# Minibinder mutations against a bacterial 3-demethylubiquinol 3-O-methyltransferase

The starting design is a 72-residue minibinder set against the edge of a β-sheet in its target, bacterial 3-demethylubiquinol 3-O-methyltransferase.

Target: MSNVDYDEVNKFAALASRWWDKNSEFKALHDINPLRLNYIKERCDNSLNGKNILDVGCGGGILSEAMASEGANVTGIDMAEAGLEVAKLHLLESGQKVNYQKIPVEELAKTHAGKFDVVTCLEMLEHVPDPNSIIQACATLVKPGGQVFLSTINRNTKSYLFAIVGAEYI

Starting design: MSKLNLDAIITKTEDPGLFMMDARFSADPSRPNAPSREAAIPGGVIRAKGTLNEIALLYEALLKQRDAYLAR

Predicted structure:
Amino acid sequence: MSNVDYDEVNKFAALASRWWDKNSEFKALHDINPLRLNYIKERCDNSLNGKNILDVGCGGGILSEAMASEGANVTGIDMAEAGLEVAKLHLLESGQKVNYQKIPVEELAKTHAGKFDVVTCLEMLEHVPDPNSIIQACATLVKPGGQVFLSTINRNTKSYLFAIVGAEYI
Amino acid sequence: MSKLNLDAIITKTEDPGLFMMDARFSADPSRPNAPSREAAIPGGVIRAKGTLNEIALLYEALLKQRDAYLAR
Repeated sequence: MSNVDYDEVNKFAALASRWWDKNSEFKALHDINPLRLNYIKERCDNSLNGKNILDVGCGGGILSEAMASEGANVTGIDMAEAGLEVAKLHLLESGQKVNYQKIPVEELAKTHAGKFDVVTCLEMLEHVPDPNSIIQACATLVKPGGQVFLSTINRNTKSYLFAIVGAEYI
Repeated sequence: MSKLNLDAIITKTEDPGLFMMDARFSADPSRPNAPSREAAIPGGVIRAKGTLNEIALLYEALLKQRDAYLAR
């Protein structure tokens, strides 16, 4: 394979291993993930099967894959390329299907208004210069009768992610 | 060590241009629906209905209130 950059592949593979290690610096995200999944499911009549879901700020894909394992059609977006590469690599291990895309949510909202049953935007808004713009985009993207889930918790994991993936949102 | 979580659900209603928001503060990440008892910030669910702009401005105001609490 003449185009393989082994240094790049090894870098993201190591980050993916840490991201998806439940005992790593990402432990807090893993610990709260079942609670988040159940909370979202409860608001969707206890089933995500067949739901079109947008995970804004999807990072390494922890919530995105959990929702996909429940039968949802998940799109994950993030501006942090390192997180998205982690997420894409983990799909190879898990066998889940998630559509990951590097795009600002405001840009997606220009072409995908009303396309999603559920939009999640978790642990992101405290790090962006204009949270109002993000909230408006999320609300635009959801269908009539659909729901947007917002949350700001857990300082340690967000601080680490900010240091690793850079200031793509600040 | 002060901790204050802000969680919200925004529902796009069937009425064109109208949204509902349920928002809450909590101090315990393992119990996201618990009210805060450590600050002069209302417990329970803050429910509002309005236009997209009104809902987004309200959430931004709640986020600023959270940040002000954490700065104490």

All structures and outcomes here are computed, not measured, and may not reflect real binding.

The binder's first strand extends the target's sheet, with L6, A8, I10 and K12 pairing backbone to backbone along the target's G145–T152 stretch. The binder's helix lies alongside, resting L52, A56, Y59 and L63 on a surface that includes the target's L125, P131, I135 and Q136. Each candidate is one mutation of the running best.

## Candidate 1: L57N

The binder with L57N is predicted to outbind the starting design. On the binder's helix, leucine only grazes the target's N132, whereas asparagine hydrogen-bonds to it. An amide probably suits this polar neighbour better than a hydrocarbon does. Contacts around the target's T152 also rearrange. L57N is carried forward.

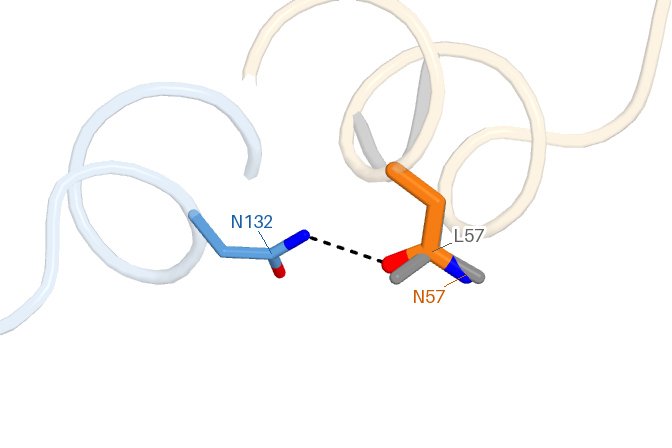
L57N beside the target's N132, with the old side chain gray, the new one orange and target residues blue. Each close-up shows one of several predicted models, with close polar atoms joined by dashes; the text goes by what most predictions agree on, which may be fewer bonds.

## Candidate 2: E60Q

E60Q is modelled as a far worse binder. The helix glutamate touches the target's P131 and sits near the similarly negative D130. Glutamine removes that charge, keeps P131 and adds a hydrogen bond to the target's N132. These changes look favorable and do not explain the drop, though the binder's K12 does lose its bond to the target's T140 backbone.

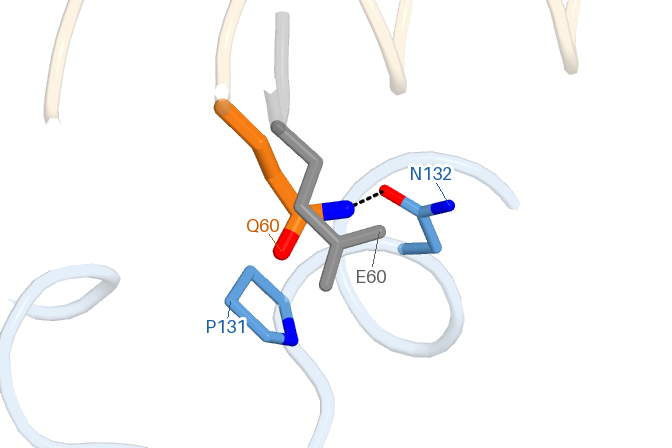
E60Q with the target's P131 and N132.

## Candidate 3: I9Y

According to the structural model, I9Y sharply decreases binding. Isoleucine on the first strand nestles among the target's Y39, R43, Q147 and F149. Tyrosine keeps only R43 and F149, and the binder's adjacent I10 loses the target's L150. The long, flat ring may fit poorly where helix and sheet meet.

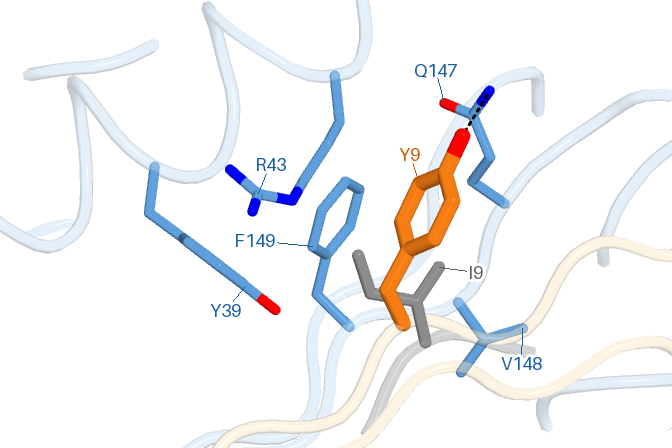
I9Y with the target's Y39, R43, Q147, V148 and F149.

## Candidate 4: K12M

If the binder takes on K12M, its predicted engagement is severely impaired. At the end of the first strand, lysine lies along the target's V142–P144 loop and hydrogen-bonds to the backbone of A139, T140 and V142. With methionine, the binder cannot be placed reliably. The likely missing piece is lysine's amine, which suits the carbonyls exposed at the end of a helix.

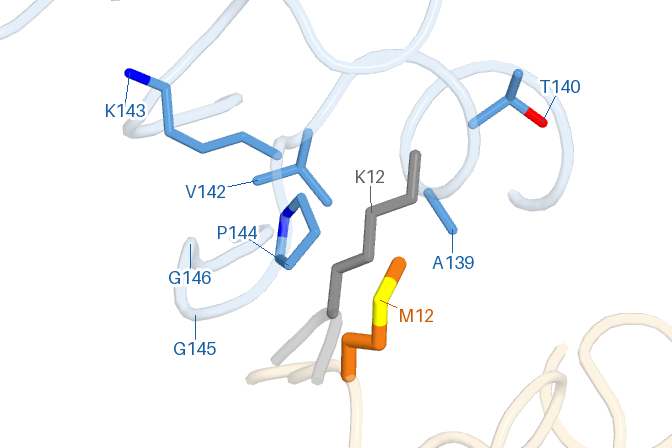
K12M with the target's A139, T140 and V142 through G146.

## Candidate 5: K3V

Introducing K3V greatly decreases the binder's computed affinity. Lysine, in the N-terminal loop, leans on the target's N154, which the shorter valine hardly reaches. The binder's R66 also trades packing against the target's T152 for a bond to its backbone. Reach may matter here, but these small changes hardly account for so large a loss.

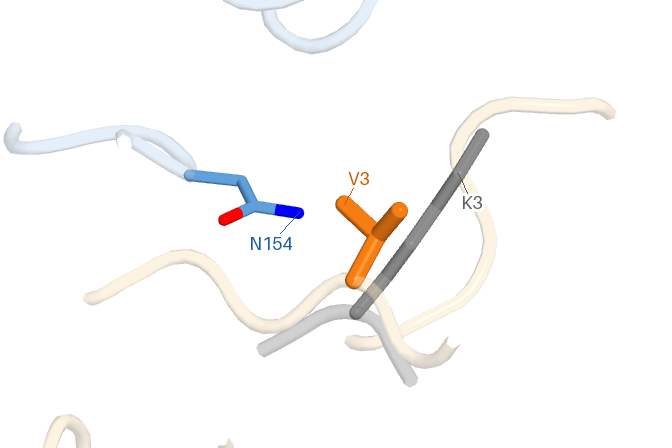
K3V with the target's N154.

## Candidate 6: A8V

The short version for A8V: much worse predicted binding. Valine keeps alanine's backbone pairing and side-chain contact with the target's L150. However, the binder settles in a different position, its I10 losing the target's L150 and its K12 losing T140. There seems to be too little room for a branched side chain at this point on the strand.

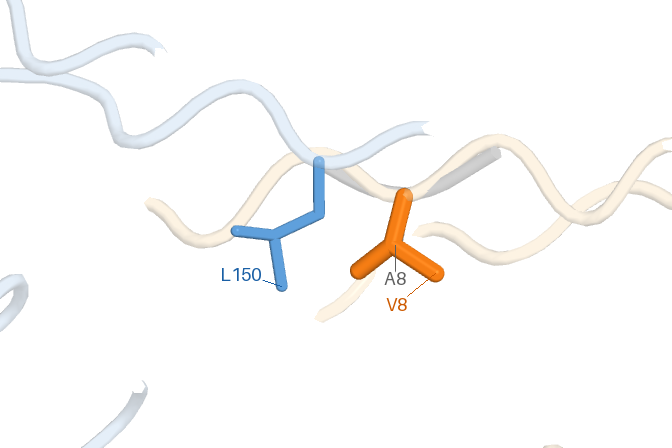
A8V with the target's L150, the old binder superimposed on the new pose.

## Candidate 7: I10V

The binder with I10V is expected to underperform the running best by a wide margin. Its strand still pairs with the target's V148, but valine loses isoleucine's side-chain contact with the target's L150. Being one carbon shorter, it probably leaves a gap in the hydrophobic packing.

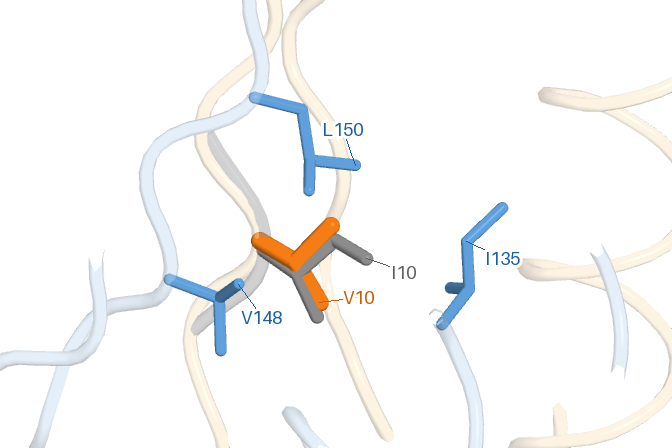
I10V with the target's I135, V148 and L150.

## Candidate 8: L52P

L52P is predicted to be a far worse binder. Leucine rests against the target's Q136 from near the start of the binder's helix, while the proline version yields no trustworthy placement. Proline's short, rigid ring may both forfeit that contact and distort the helix.

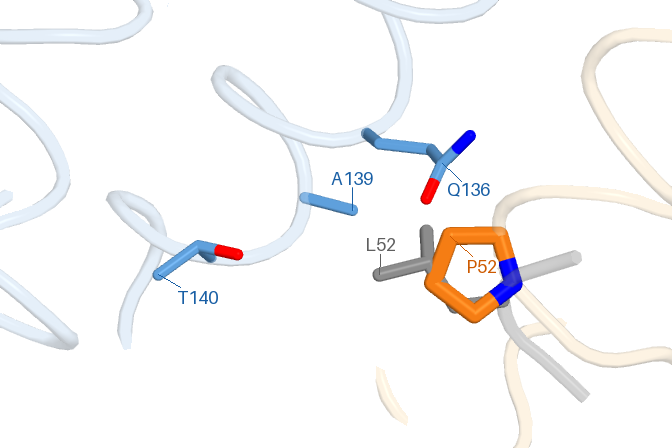
L52P with the target's Q136, A139 and T140.

## Candidate 9: N33Y

According to the structural model, N33Y increases binding. The loop asparagine has no lasting contact with the target, while tyrosine lies against the target's helical R36 and Y39. An aromatic ring suits both arginine and tyrosine neighbours, so the gain plausibly comes from covering new surface. The binder's D7 goes from hydrogen-bonding the target's S151 to simply touching it. N33Y joins L57N in the running best.

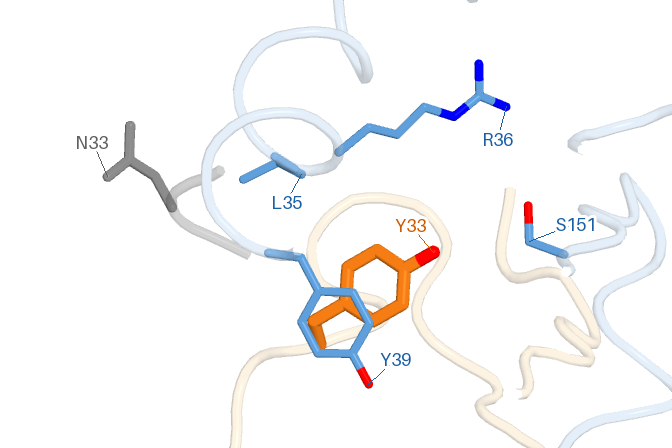
N33Y with the target's L35, R36, Y39 and S151, the old binder overlaid on the new pose.

## Candidate 10: Y59F

With Y59F, engagement with the target is expected to be impaired. Both rings reach from the helix to the target's L125, I135 and L150, so the direct contacts do not explain the result. The hydroxyl may help seat the helix, since without it the binder's L63 loses the target's P131 and its R66 loses T152.

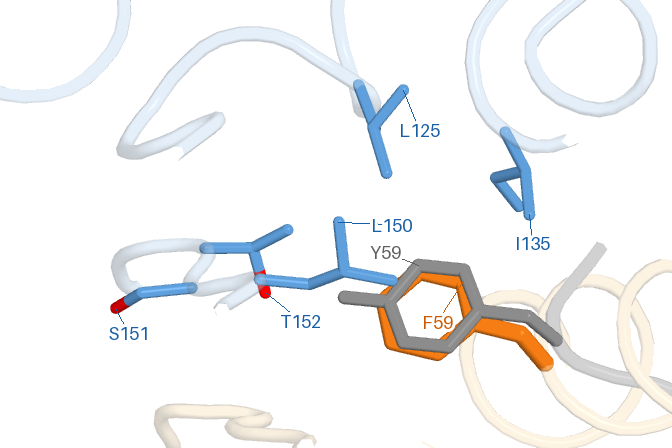
Y59F with the target's L125, I135, L150, S151 and T152.

## Candidate 11: L63N

Introducing L63N markedly lowers the modelled affinity. This helix leucine covers the target's L125 and P131, and asparagine gives up both, touching T152 instead. A polar amide is probably a poor cover for that nonpolar patch. The binder's N5 and K12 also lose bonds to the target's backbone.

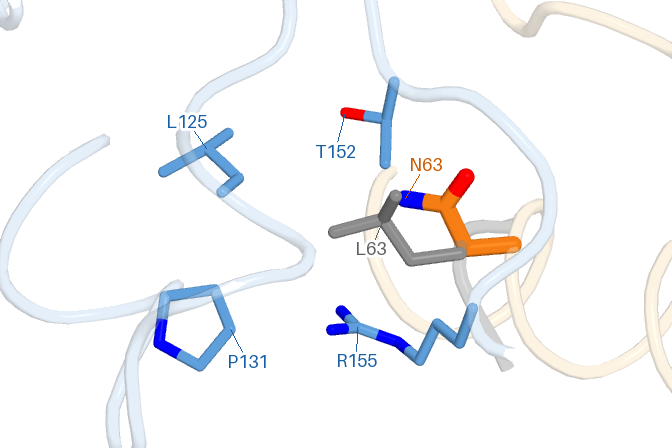
L63N with the target's L125, P131, T152 and R155.

## Candidate 12: G43H

The short version for G43H: essentially no predicted change. Neither glycine nor histidine makes steady contact with the target from this binder loop, which is consistent with a position outside the interface. The running best keeps glycine.

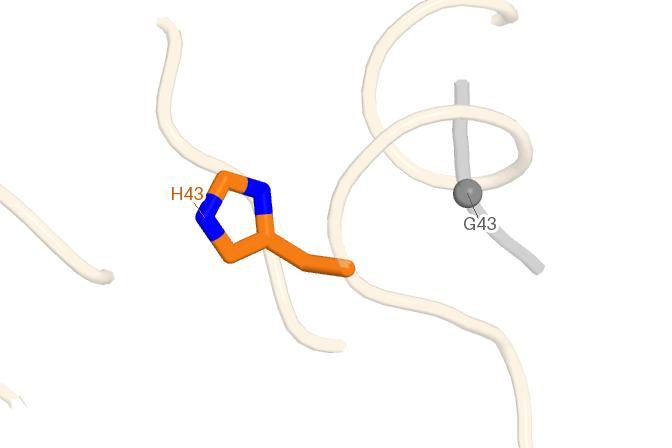
G43H with the old binder overlaid on the new pose and no target residue near enough to draw.

## Candidate 13: I9L

The binder with I9L is predicted to fall far short of the running best. Leucine retains the target's R43, Q147 and F149 but, like tyrosine earlier, loses Y39. Since leucine and isoleucine are the same size, shape is the likely issue. Isoleucine's β-branch favors a strand and may position it to touch Y39.

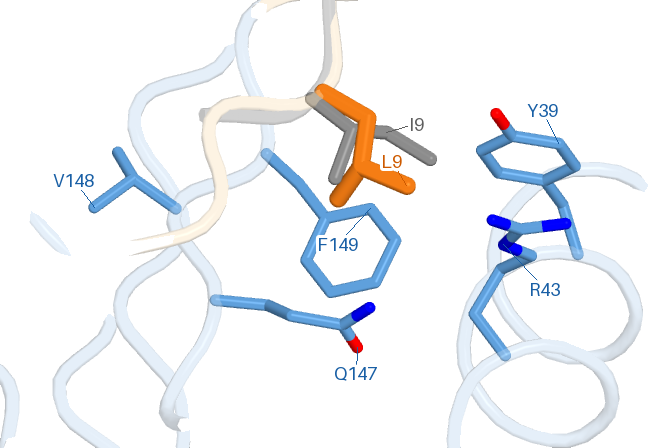
I9L with the target's Y39, R43, Q147, V148 and F149.

## Candidate 14: A8G

A8G comes out as a better binder in the prediction. In the running best, alanine's only contact is its backbone pairing with the target's L150, and glycine preserves it. Elsewhere, the binder's E60 gains a hydrogen bond to the target's N132. Taken with A8V, this suggests that less bulk lets the binder seat better, even though glycine usually disfavors strands. A8G is carried forward.

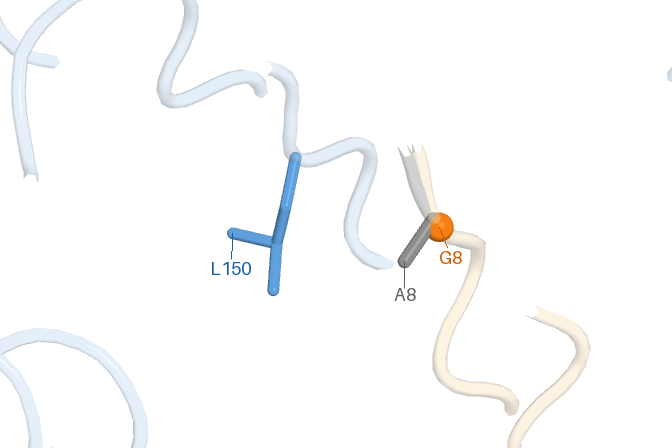
A8G with the target's L150.

## Candidate 15: D7A

According to the structural model, D7A leaves binding about the same. On the first strand, aspartate hydrogen-bonds to the target's Y39 and touches S151, while alanine merely brushes Y39, L150 and S151. The binder's Y33 also loses a bond to S151. These polar contacts apparently add little, perhaps because water competes for them. The running best keeps aspartate.

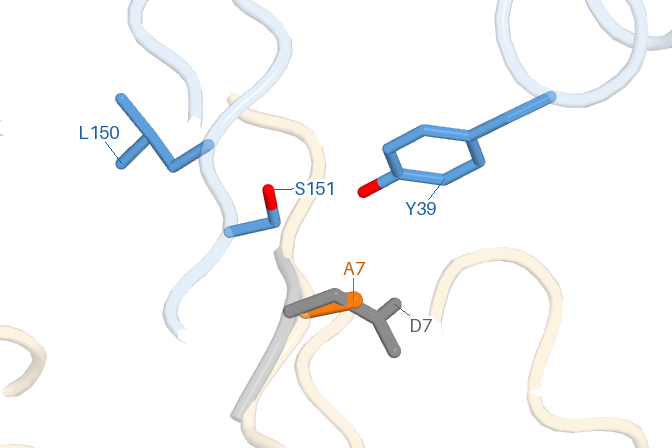
D7A with the target's Y39, L150 and S151.

## The best design

The overall best combines L57N, N33Y and A8G. It is predicted to bind far better than the starting design, with a confidently modelled interface.

Final design: MSKLNLDGIITKTEDPGLFMMDARFSADPSRPYAPSREAAIPGGVIRAKGTLNEIANLYEALLKQRDAYLAR

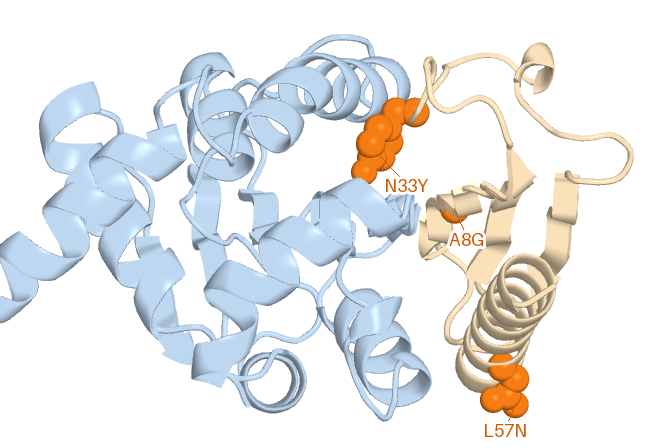
The whole final complex, with the target pale blue, the binder pale orange and the side chains that differ from the start as orange spheres.

## What this target wants

The predictions favor a binder strand paired with the target's sheet edge, with closely fitted side chains. Binder position 8 does best as glycine. Position 9 favors isoleucine against the target's Y39 and F149, and position 10 needs isoleucine's reach to L150. Lysine at 12 ties the strand to the target's backbone around A139–V142.

On the binder's helix, the predictions favor leucine at 52 against the target's Q136, tyrosine at 59 and leucine at 63 over the nonpolar patch around L125, and asparagine at 57 to bond with N132. Glutamate at 60 fares better than glutamine despite the target's nearby D130.

In the binder's loops, lysine is preferred to valine at 3, and tyrosine at 33 adds a further patch. In the final model it lies among the target's I32, L35, R36, Y39 and I153 and hydrogen-bonds to R36, E123 and S151.

Binder positions 7 and 43 tolerate the substitutions tried. The predictions argue against bulk at 8, reshaping or shortening the isoleucines, removing the amine at 12 or the hydroxyl at 59, proline at 52 and a polar side chain at 63.